The target was a MarR-family DNA-binding transcriptional regulator from Flexilinea flocculi.

Target sequence: MKPDYFSITEKLNKLFLWHRISLYKIAHRSGLYQGQLPVLAFIQKNEGCTQKEVANQLGVSAASVASSTKRLQRAGMIRKKIDETNLRQNMLYLTEEGEKTTEKTCKMMDEFHLSFFQGFSENELELLGQFLDRMIHNVAGKDSSVDLFSLIHLEMKTEKEGKEKN

Starting minibinder sequence: MKKKLTPEEVLQEKKAVRDEHRPRADLLSKNYKKAVASGDPFDRALMDMVRYNLLLSYDRRMAEVQERLA

A model of the two together, with the target as the first chain:
């Protein structure tokens, strides 16, 4: 009897795309441009932080942070206060509107994740995790235990080496 | 709008995109380890959003370069 690999692969593709679309729609409904929620969320937890601290934590260039915080300030989501100990930099704070938008958006993301796993028993989630781990191991071998963020870094190295030779 | 590129120029632009994104990925890998060590689900969720944005940026930039192939 023929295994239904193509049906399963199609479902994985749909799942990935719909998950991405759902997160994008949440950010968009909140009036946020792509990449703005991480900046707001960091400031919310670290009020009084600097643009340098944002850049270091989120791994984005100083120019990108400057552009993003300028947009957020114009949109009324953050305000800046000159750091009296270093006048070349500003301390960042959420406005009342910025706090409300950040909390609303984070709550919507939490609710999405709860609904995404709705209807699964604890045992079913454990089995699903084991099946996914097995598939990851089949393609990654010894790299299967690499954490998700390190995987992006590894993917960039692998793509560079493969494409340059071809 | 943008100038079309030869195959050699496409390779050079892809290298530039890769070189721009590599230090960002290295820094974020270190920050992810800190988020895991903290045990705070907020810190992990933040780093997941940042990972998604880095991947999206990299994919978009590579596609834009490839589309400029003459």
């Amino acid at each position: 009897m023929k295994p239904d690999y193509f049906s399963i692969t199609e479902k994985l593709n749909k799942l990935f795309l719909w998950h991405r679309i759902s997160l994008y729609k949440i950010a968009h409904r909140s009036g946020l441009y792509q990449g703005q929620l991480p900046v707001l969320a960091f400031i919310q937890k670290n009020e009084g932080c600097t643009q340098k601290e944002v850049a270091n934590q989120l791994g984005v260039s100083a120019a990108s942070v400057a552009s993003s915080t300028k947009r957020l300030q114009r949109a009324g989501m953050i305000r800046k206060k000159i750091d009296e100990t270093n006048l070349r930099q500003n301390m960042l704070y959420l406005t009342e509107e910025g706090e409300k938008t950040t909390e609303k958006t984070c709550k919507m993301m939490d609710e999405f994740h709860l609904s995404f796993f709705q209807g699964f028993s604890e045992n079913e989630l454990e089995l699903l995790g084991q099946f996914l781990d097995r598939m990851i191991h089949n393609v990654a071998g010894k790299d299967s235990s690499v954490d998700l963020f390190s995987l992006i870094h590894l993917e960039m190295k692998t793509e560079k080496e493969g494409k340059e030779k071809n | 709008m943008k100038k079309k590129l030869t195959p050699e120029e496409v390779l050079q632009e892809k290298k530039a995109v890769r070189d721009e994104h590599r230090p960002r990925a290295d820094l974020l890998s270190k920050n992810y380890k800190k988020a895991v060590a903290s045990g705070d689900p907020f810190d992990r969720a933040l780093m997941d959003m940042v990972r998604y944005n880095l991947l999206l940026s990299y994919d978009r930039r590579m596609a834009e370069v490839q589309e400029r192939l003459a």

All structures and binding effects described here came from computation, not from measurement.

## Trial 1: Position 31

In our computational screen, the binder substitution Asn31→Tyr was predicted to weaken binding relative to the starting design, which served as the reference. On the binder's first helix, Asn31 had hydrogen-bonded to the backbone of target Asn56 and Gln57 and rested against Gln57. The variant could not be placed reliably on the target. A rigid aromatic ring may have been too bulky for a site so close to the target's backbone, and the substitution was discarded.

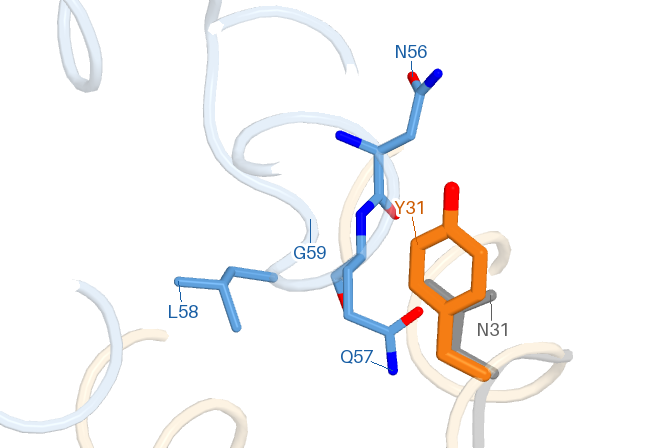
Asn31→Tyr laid onto the reference pose near target Asn56, Gln57, Leu58 and Gly59, with the old side chain gray, the new one orange and target residues blue. Only one of the repeated predictions is pictured each time, with dashes for its possible hydrogen bonds; some don't hold up in repeat predictions, and the text doesn't count them.

## Trial 2: Positions 18, 42 and 46

The combination Arg18→Glu, Phe42→His and Leu46→Ser had an unfavorable predicted effect on binding. On the first helix, Arg18 had formed a salt bridge with target Glu164 while lying against the like-charged Lys160. On the second, binder Phe42 had touched target Ala41 and Lys45, and Leu46 had nestled among target Pro38, Phe42 and Leu58.

No dependable complex emerged, and the reference stood. Making two hydrophobic contacts polar was a plausible cause, although the three substitutions could not be judged separately.

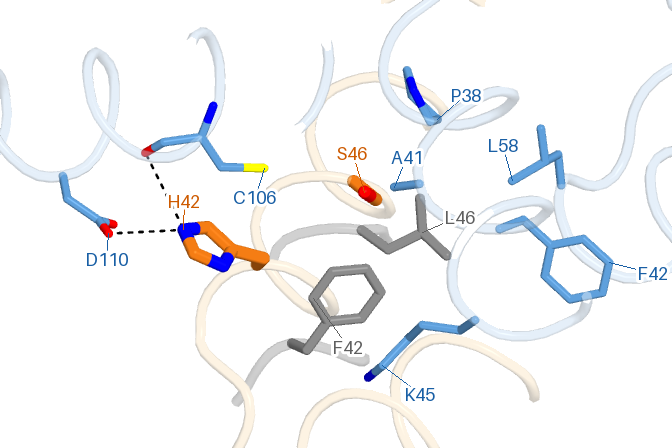
Phe42→His and Leu46→Ser near target Pro38, Ala41, Phe42, Lys45 and Leu58.

## Trial 3: Positions 27, 51 and 53

Model output for Leu27→Ile, Arg51→Lys and Asn53→Ala indicated impaired binding. Binder Leu27 had leaned on target Asn56. On the second helix, Arg51 had lain across target Leu148, Phe149 and Ile152, while Asn53 only grazed the target. Lysine kept the charge but lacked arginine's flat guanidinium group, which can lie against nonpolar surfaces. That may have mattered, but the variant's position was too uncertain to tell. None of the substitutions was kept.

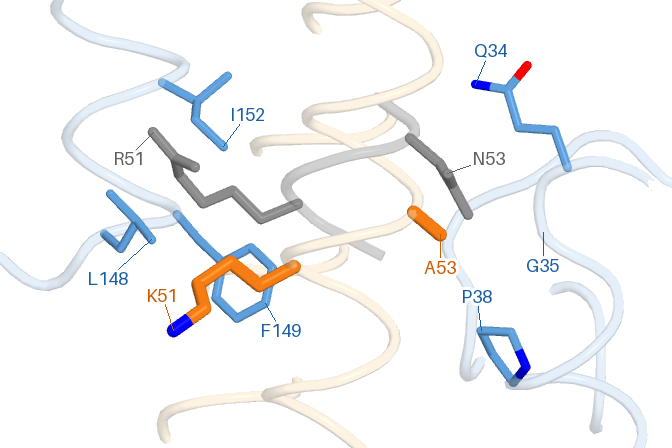
Arg51→Lys and Asn53→Ala with target Gln34, Gly35, Pro38, Leu148, Phe149 and Ile152.

## Trial 4: Positions 18 and 56

The computed effect of Arg18→His with Leu56→Thr was about neutral. His18 gave up both the salt bridge to target Glu164 and the close approach to Lys160, instead touching target Met156 and hydrogen-bonding to Glu159. On the second helix, Thr56 made as little contact as the leucine had. Elsewhere, binder Ser29 gained a hydrogen bond to target Asp147, and Asp26 lost one to target His153. Gains and losses seemed to cancel, and the reference was retained.

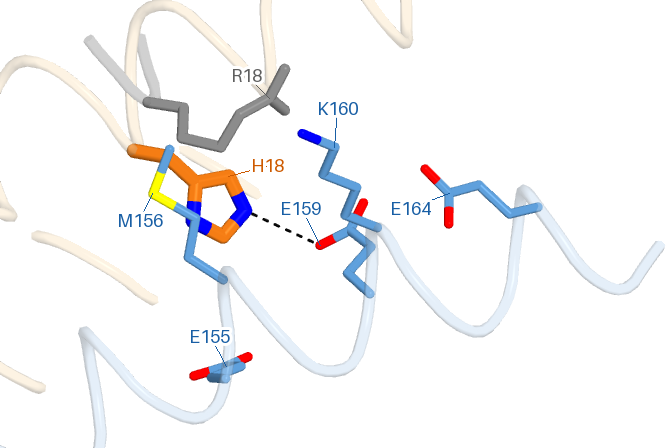
Arg18→His among target Met156, Glu159, Lys160 and Glu164.

## Trial 5: Position 29

In the screen, Ser29→Leu was predicted to leave binding essentially unchanged. This first-helix serine had touched target Phe149 and hydrogen-bonded to Ser150. Leucine preserved the contact with the ring but had no hydroxyl for the bond. Either that bond contributed little or the added nonpolar surface made up for it. Serine stayed in the reference.

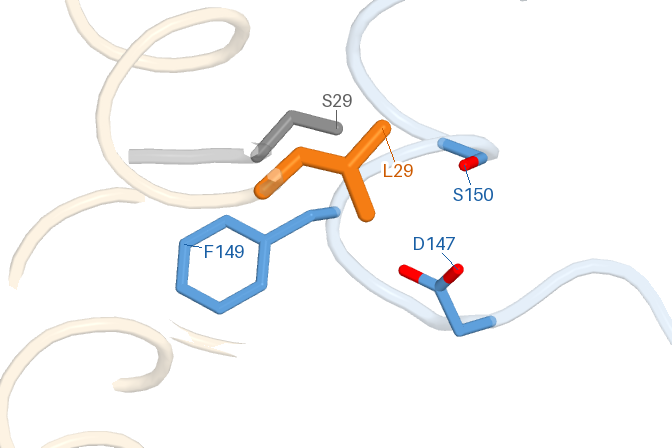
Ser29→Leu beside target Asp147, Phe149 and Ser150.

## Trial 6: Positions 18, 28 and 42

Together, Arg18→Ala, Leu28→Ala and Phe42→Tyr were unfavorable for predicted binding and were dropped. Leu28, on the first helix, had spanned two parts of the target, with Leu58 and Gly59 on one side and Phe149 on the other. Alanine probably left a gap there. However, the variant also removed the arginine that had paired with target Glu164 and added a hydroxyl to the ring beside target Ala41 and Lys45. With no trustworthy bound structure, the cause remained open.

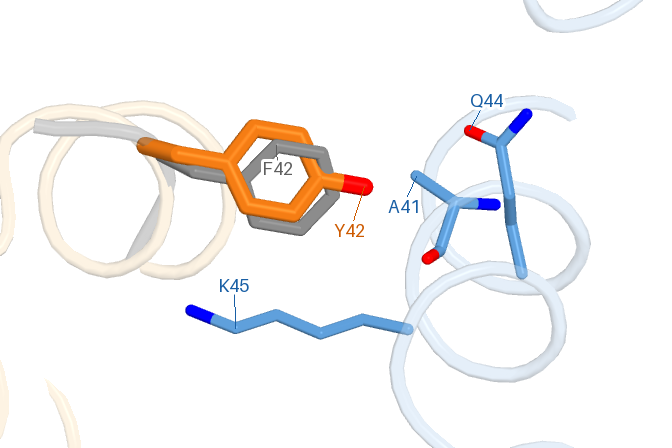
Phe42→Tyr laid onto the reference pose beside target Ala41, Gln44 and Lys45.

## Trial 7: Position 51

Model output for Arg51→His showed roughly unaltered binding, so the reference held. Histidine still lay against target Leu148 and Phe149 but no longer reached Ile152, which binder Tyr58 now touched. Binder Ser29 also gained a hydrogen bond to target Asp147. The result suggested that a flat side chain covering this nonpolar patch mattered more than a full positive charge.

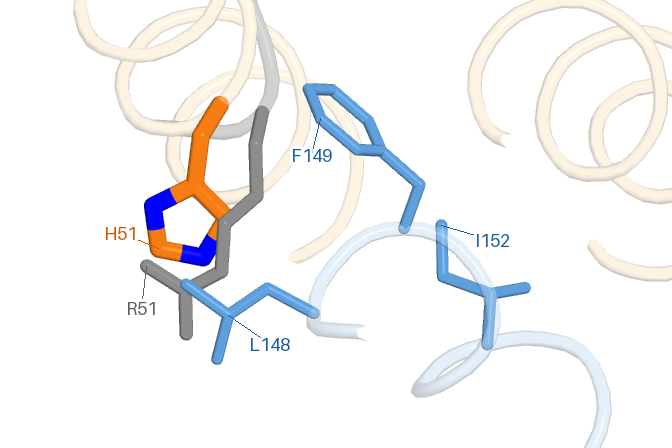
Arg51→His against target Leu148, Phe149 and Ile152.

## Trial 8: Positions 18 and 52

The predicted effect of Arg18→Gln with Tyr52→Leu was close to neutral. Gln18 touched target Met156 in place of Lys160 and Glu164. On the second helix, Leu52 lost tyrosine's hydrogen bond and packing with target Arg20 and merely brushed Leu23. New contacts elsewhere, including a salt bridge from binder Lys14 to target Glu159, may have compensated. Neither substitution was carried forward.

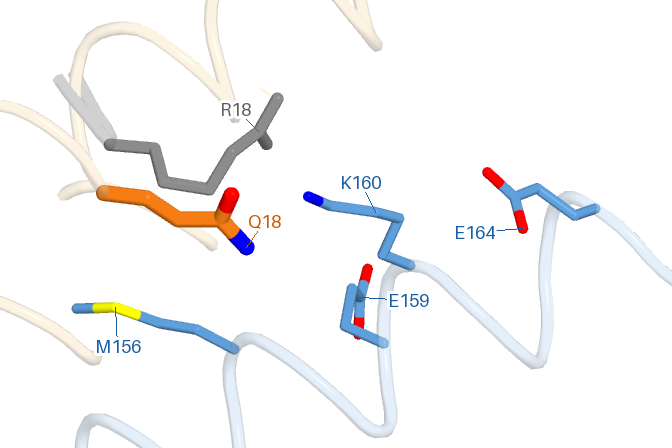
Arg18→Gln with target Met156, Glu159, Lys160 and Glu164.

## Trial 9: Positions 46, 52 and 55

In our screen, Leu46→Trp, Tyr52→Glu and Leu55→Glu were together predicted to weaken binding. All three sat on the second helix, where Leu46 had fitted among target Pro38, Phe42 and Leu58, Tyr52 had engaged target Arg20, and Leu55 had covered target Ile152. The variant found no convincing placement. Tryptophan may have overfilled its site, or a carboxylate may have been costly to bury beside isoleucine. The reference was unchanged.

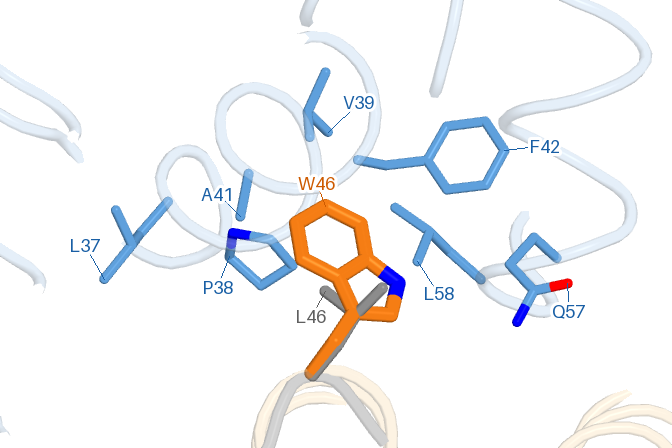
Leu46→Trp laid onto the reference pose near target Leu37, Pro38, Phe42 and Leu58.

## Trial 10: Position 22

For Arg22→Met, the predicted effect was favorable for binding. Arg22, on the first helix, had held its positive charge close to target Lys160. Methionine removed that pairing and settled against target His153, Met156 and Lys157. Binder Asp19 now formed a salt bridge with target Lys160, Ser29 hydrogen-bonded to target Asp147, and Val50 reached target Phe149.

A flexible, nonpolar side chain apparently did two jobs here, relieving repulsion and covering the face of a target helix. This variant became the reference.

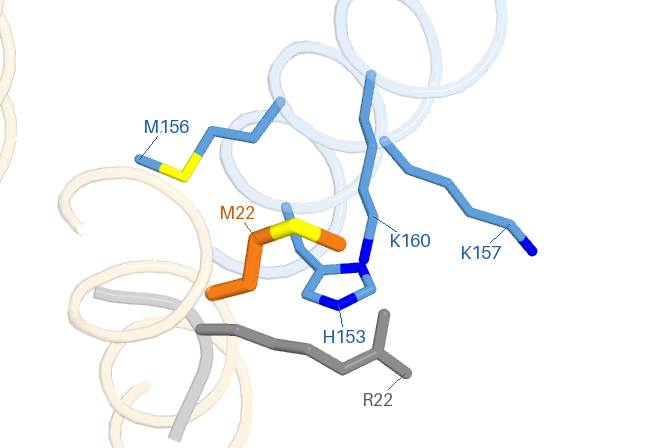
Arg22→Met among target His153, Met156, Lys157 and Lys160.

## Trial 11: Position 45

Model output for Ala45→Arg showed binding about level with the new reference. Ala45, on the second helix, had made no consistent contact. Arginine reached target Cys106 and formed a salt bridge with Asp110, while binder Tyr52 lost its packing against target Arg20. Charged groups must shed water to pair, which may explain why the bridge brought no clear benefit. Alanine was retained.

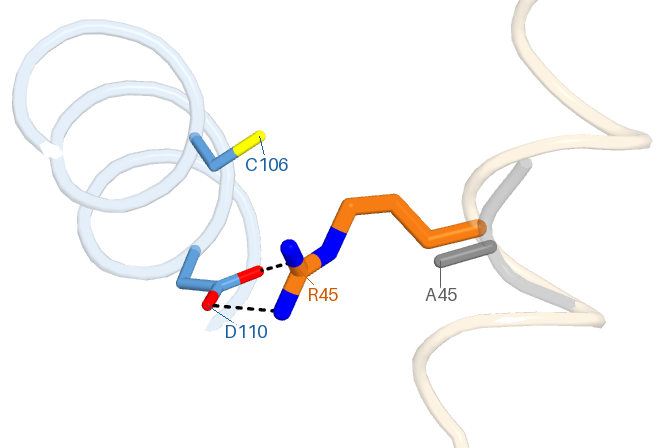
Ala45→Arg with target Cys106 and Asp110.

## Trial 12: Positions 24 and 43

The computed effect of Arg24→Asp with Asp43→Asn was strongly detrimental. In the reference, first-helix Arg24 had lain along the target loop at Gly59 and Val60, and second-helix Asp43 had formed a salt bridge with target Lys45. The variant had no reliable binding mode. Aspartate was probably too short to cover the loop, and neutral asparagine could not supply an ion pair, so either substitution could have contributed. Both were rejected.

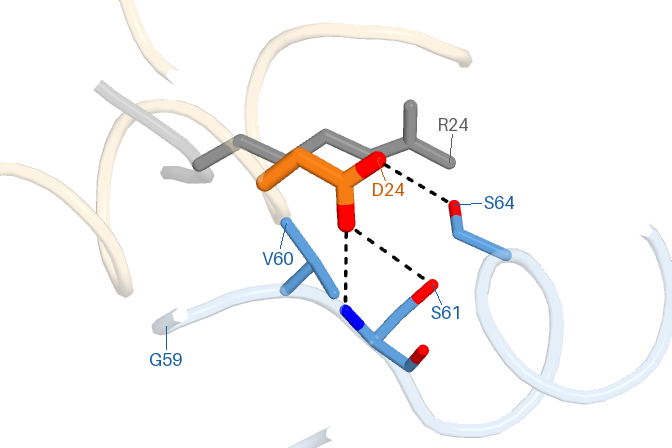
Arg24→Asp beside target Gly59, Val60, Ser61 and Ser64.

## Trial 13: Positions 31 and 56

In the computational screen, Asn31→Gln with Leu56→Asn was predicted to strengthen binding. Gln31 stayed against target Gln57 but lost the backbone hydrogen bonds, so these appeared dispensable. In the reference, Leu56 had rested on target Tyr24 and Gln34, whereas the new asparagine hydrogen-bonded to target Arg20 and Tyr24. Binder Tyr52 also gained packing and a hydrogen bond with target His19.

An amide plausibly suited these polar neighbors better than leucine, though neither substitution was tested alone. Both joined Met22 in the reference.

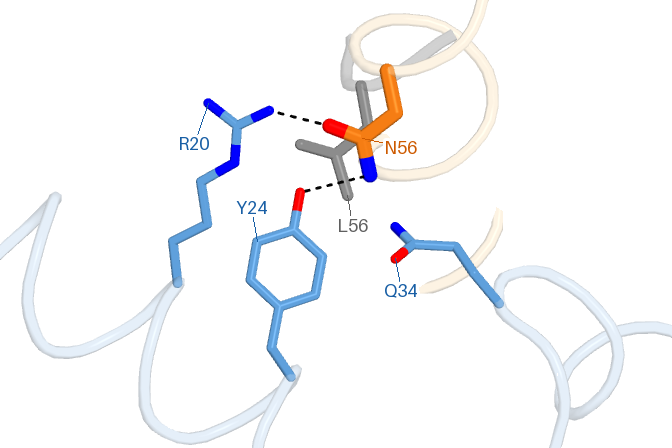
Leu56→Asn with target Arg20, Tyr24 and Gln34.

## Trial 14: Positions 49 and 55

The pair Met49→Leu and Leu55→Glu was highly unfavorable for predicted binding and was discarded. From the second helix, Met49 had extended among target Leu37, Pro38 and Met109, while Leu55 had covered target Ile152. No credible complex was obtained. Glu55 had also been part of the ninth trial, which raised suspicion about a charge on this nonpolar patch. Yet branched leucine might also have fitted poorly where slender methionine had reached.

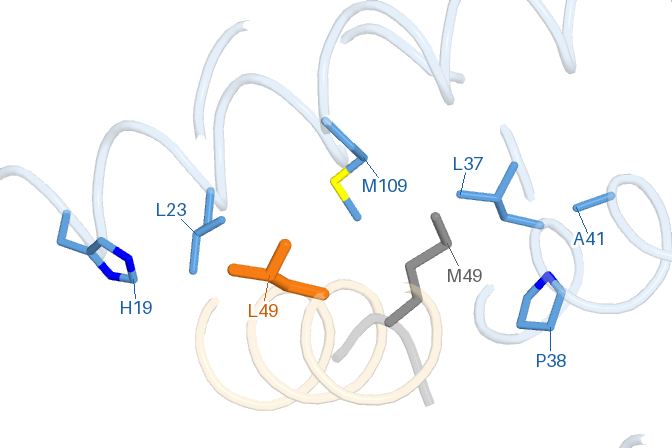
Met49→Leu near target Leu37, Pro38, Ala41 and Met109.

## Trial 15: Position 45

Model output for Ala45→Arg, now made on the reference carrying binder Gln31 and Asn56, showed essentially unaltered binding. Arginine again paired with target Asp110 where alanine had lacked a steady partner. The bridge seemed to return about as much as it cost, and the substitution was not kept.

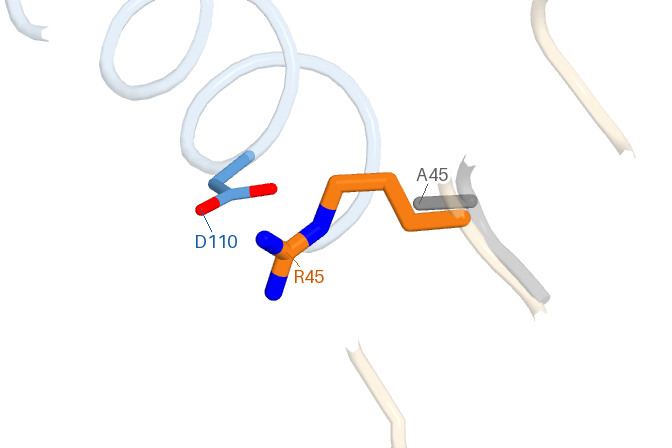
Ala45→Arg beside target Asp110.

## Trial 16: Positions 14, 18 and 59

The predicted effect of Lys14→Gln, Arg18→Leu and Asp59→Glu on binding was favorable. On the first helix, Lys14 had made no lasting contact, but Gln14 lay against target Lys163 and hydrogen-bonded to it. Leu18 kept arginine's contacts with target Met156 and Lys160 and added Glu159 and Lys163. Binder Leu11 and Lys15 also met target Lys163, with Lys15 reaching target Glu164 too. On the second helix, Glu59 preserved aspartate's salt bridge to target Arg20.

Less positive charge may have let the first helix settle against the target's lysines, whose long hydrocarbon stems can accommodate leucine. The credit belonged to the set, and all three entered the reference.

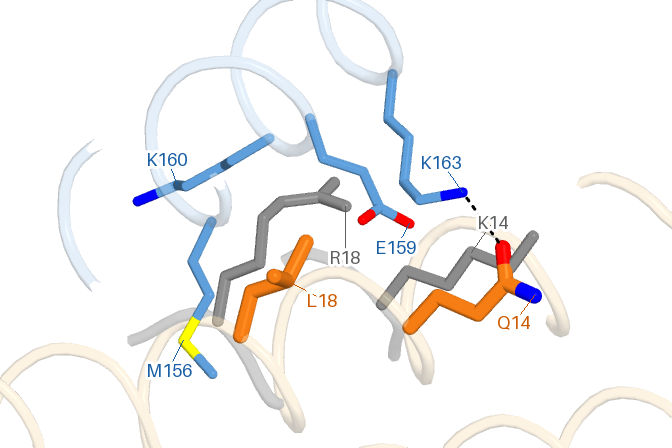
Arg18→Leu and Lys14→Gln with target Met156, Glu159, Lys160 and Lys163.

## Trial 17: Position 45

Screened on this updated reference, Ala45→Arg was predicted to leave binding about the same. Once more, a position without steady contact acquired a salt bridge to target Asp110, and once more alanine stayed. Across three backgrounds, an added contact had not amounted to a better design.

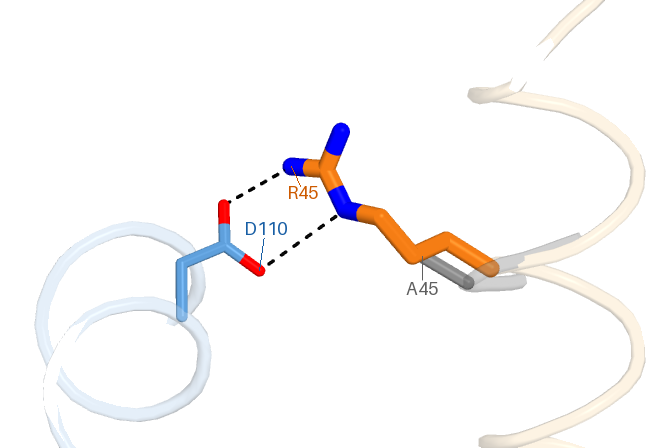
Ala45→Arg and target Asp110.

## Trial 18: Positions 21 and 48

For His21→Phe with Asp48→Tyr, the computed effect was strongly unfavorable for binding. Phe21, on the first helix, touched target Met156 as histidine had. On the second, Asp48 had only skimmed target His113, whereas Tyr48 lay against target Phe149. Binder Asp26 lost its hydrogen bond to target His153, and Leu54 lost contact with target Ile152. The larger rings may have disturbed neighboring packing, but these modest changes did not explain so large a decline. The reference was retained.

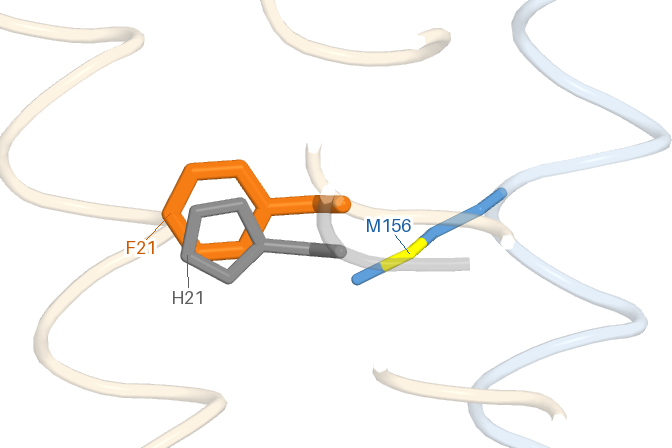
His21→Phe beside target Met156.

## The resulting design

The best design came from trial 16 and was predicted to bind far better than the start. It carried Lys14→Gln, Arg18→Leu, Arg22→Met, Asn31→Gln, Leu56→Asn and Asp59→Glu.

Final sequence: MKKKLTPEEVLQEQKAVLDEHMPRADLLSKQYKKAVASGDPFDRALMDMVRYNLLNSYERRMAEVQERLA

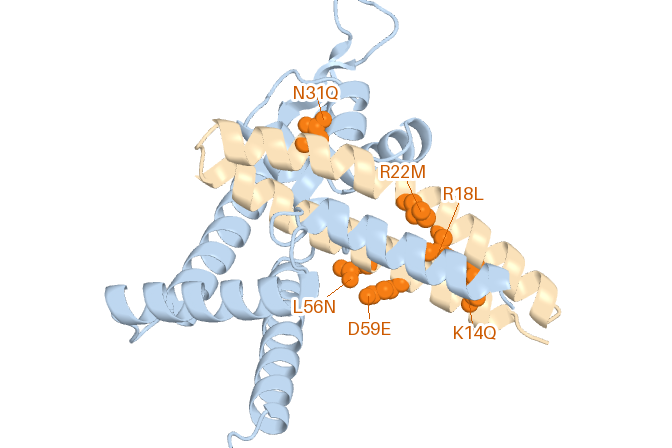
The final complex, with the target pale blue, the binder pale orange and side chains that differ from the start as orange spheres.

## What the predictions favored

The predictions favored a largely nonpolar center. Binder Leu28, Phe42, Leu46, Met49 and Val50 covered the target surface around Pro38, Ala41 and Leu58, while Tyr32, Arg51, Leu54 and Leu55 covered the target patch around Phe149 and Ile152. Histidine was tolerated at binder position 51, as was leucine at 29.

Opposite the target's lysine-rich helix, they favored uncharged side chains at binder positions 14, 18 and 22. Methionine at 22 was the only gain isolated by a single substitution, while Gln14 and Leu18 were supported as part of a set. Around the center, the preferred design matched polar partners: binder Asp19 with target Lys160, Asp26 with target His153, Asp40 and Asp43 with target Lys45, and Asn56 and Glu59 with target Arg20.

The predictions argued against arginine at binder position 22 and tyrosine at 31, and showed no benefit from arginine at 45. Combined substitutions, which left individual blame uncertain, also warned against shrinking Leu28, making Leu46 polar or bulky, or charging Leu55. The pairs most to be avoided were Arg24→Asp with Asp43→Asn, Met49→Leu with Leu55→Glu, and His21→Phe with Asp48→Tyr.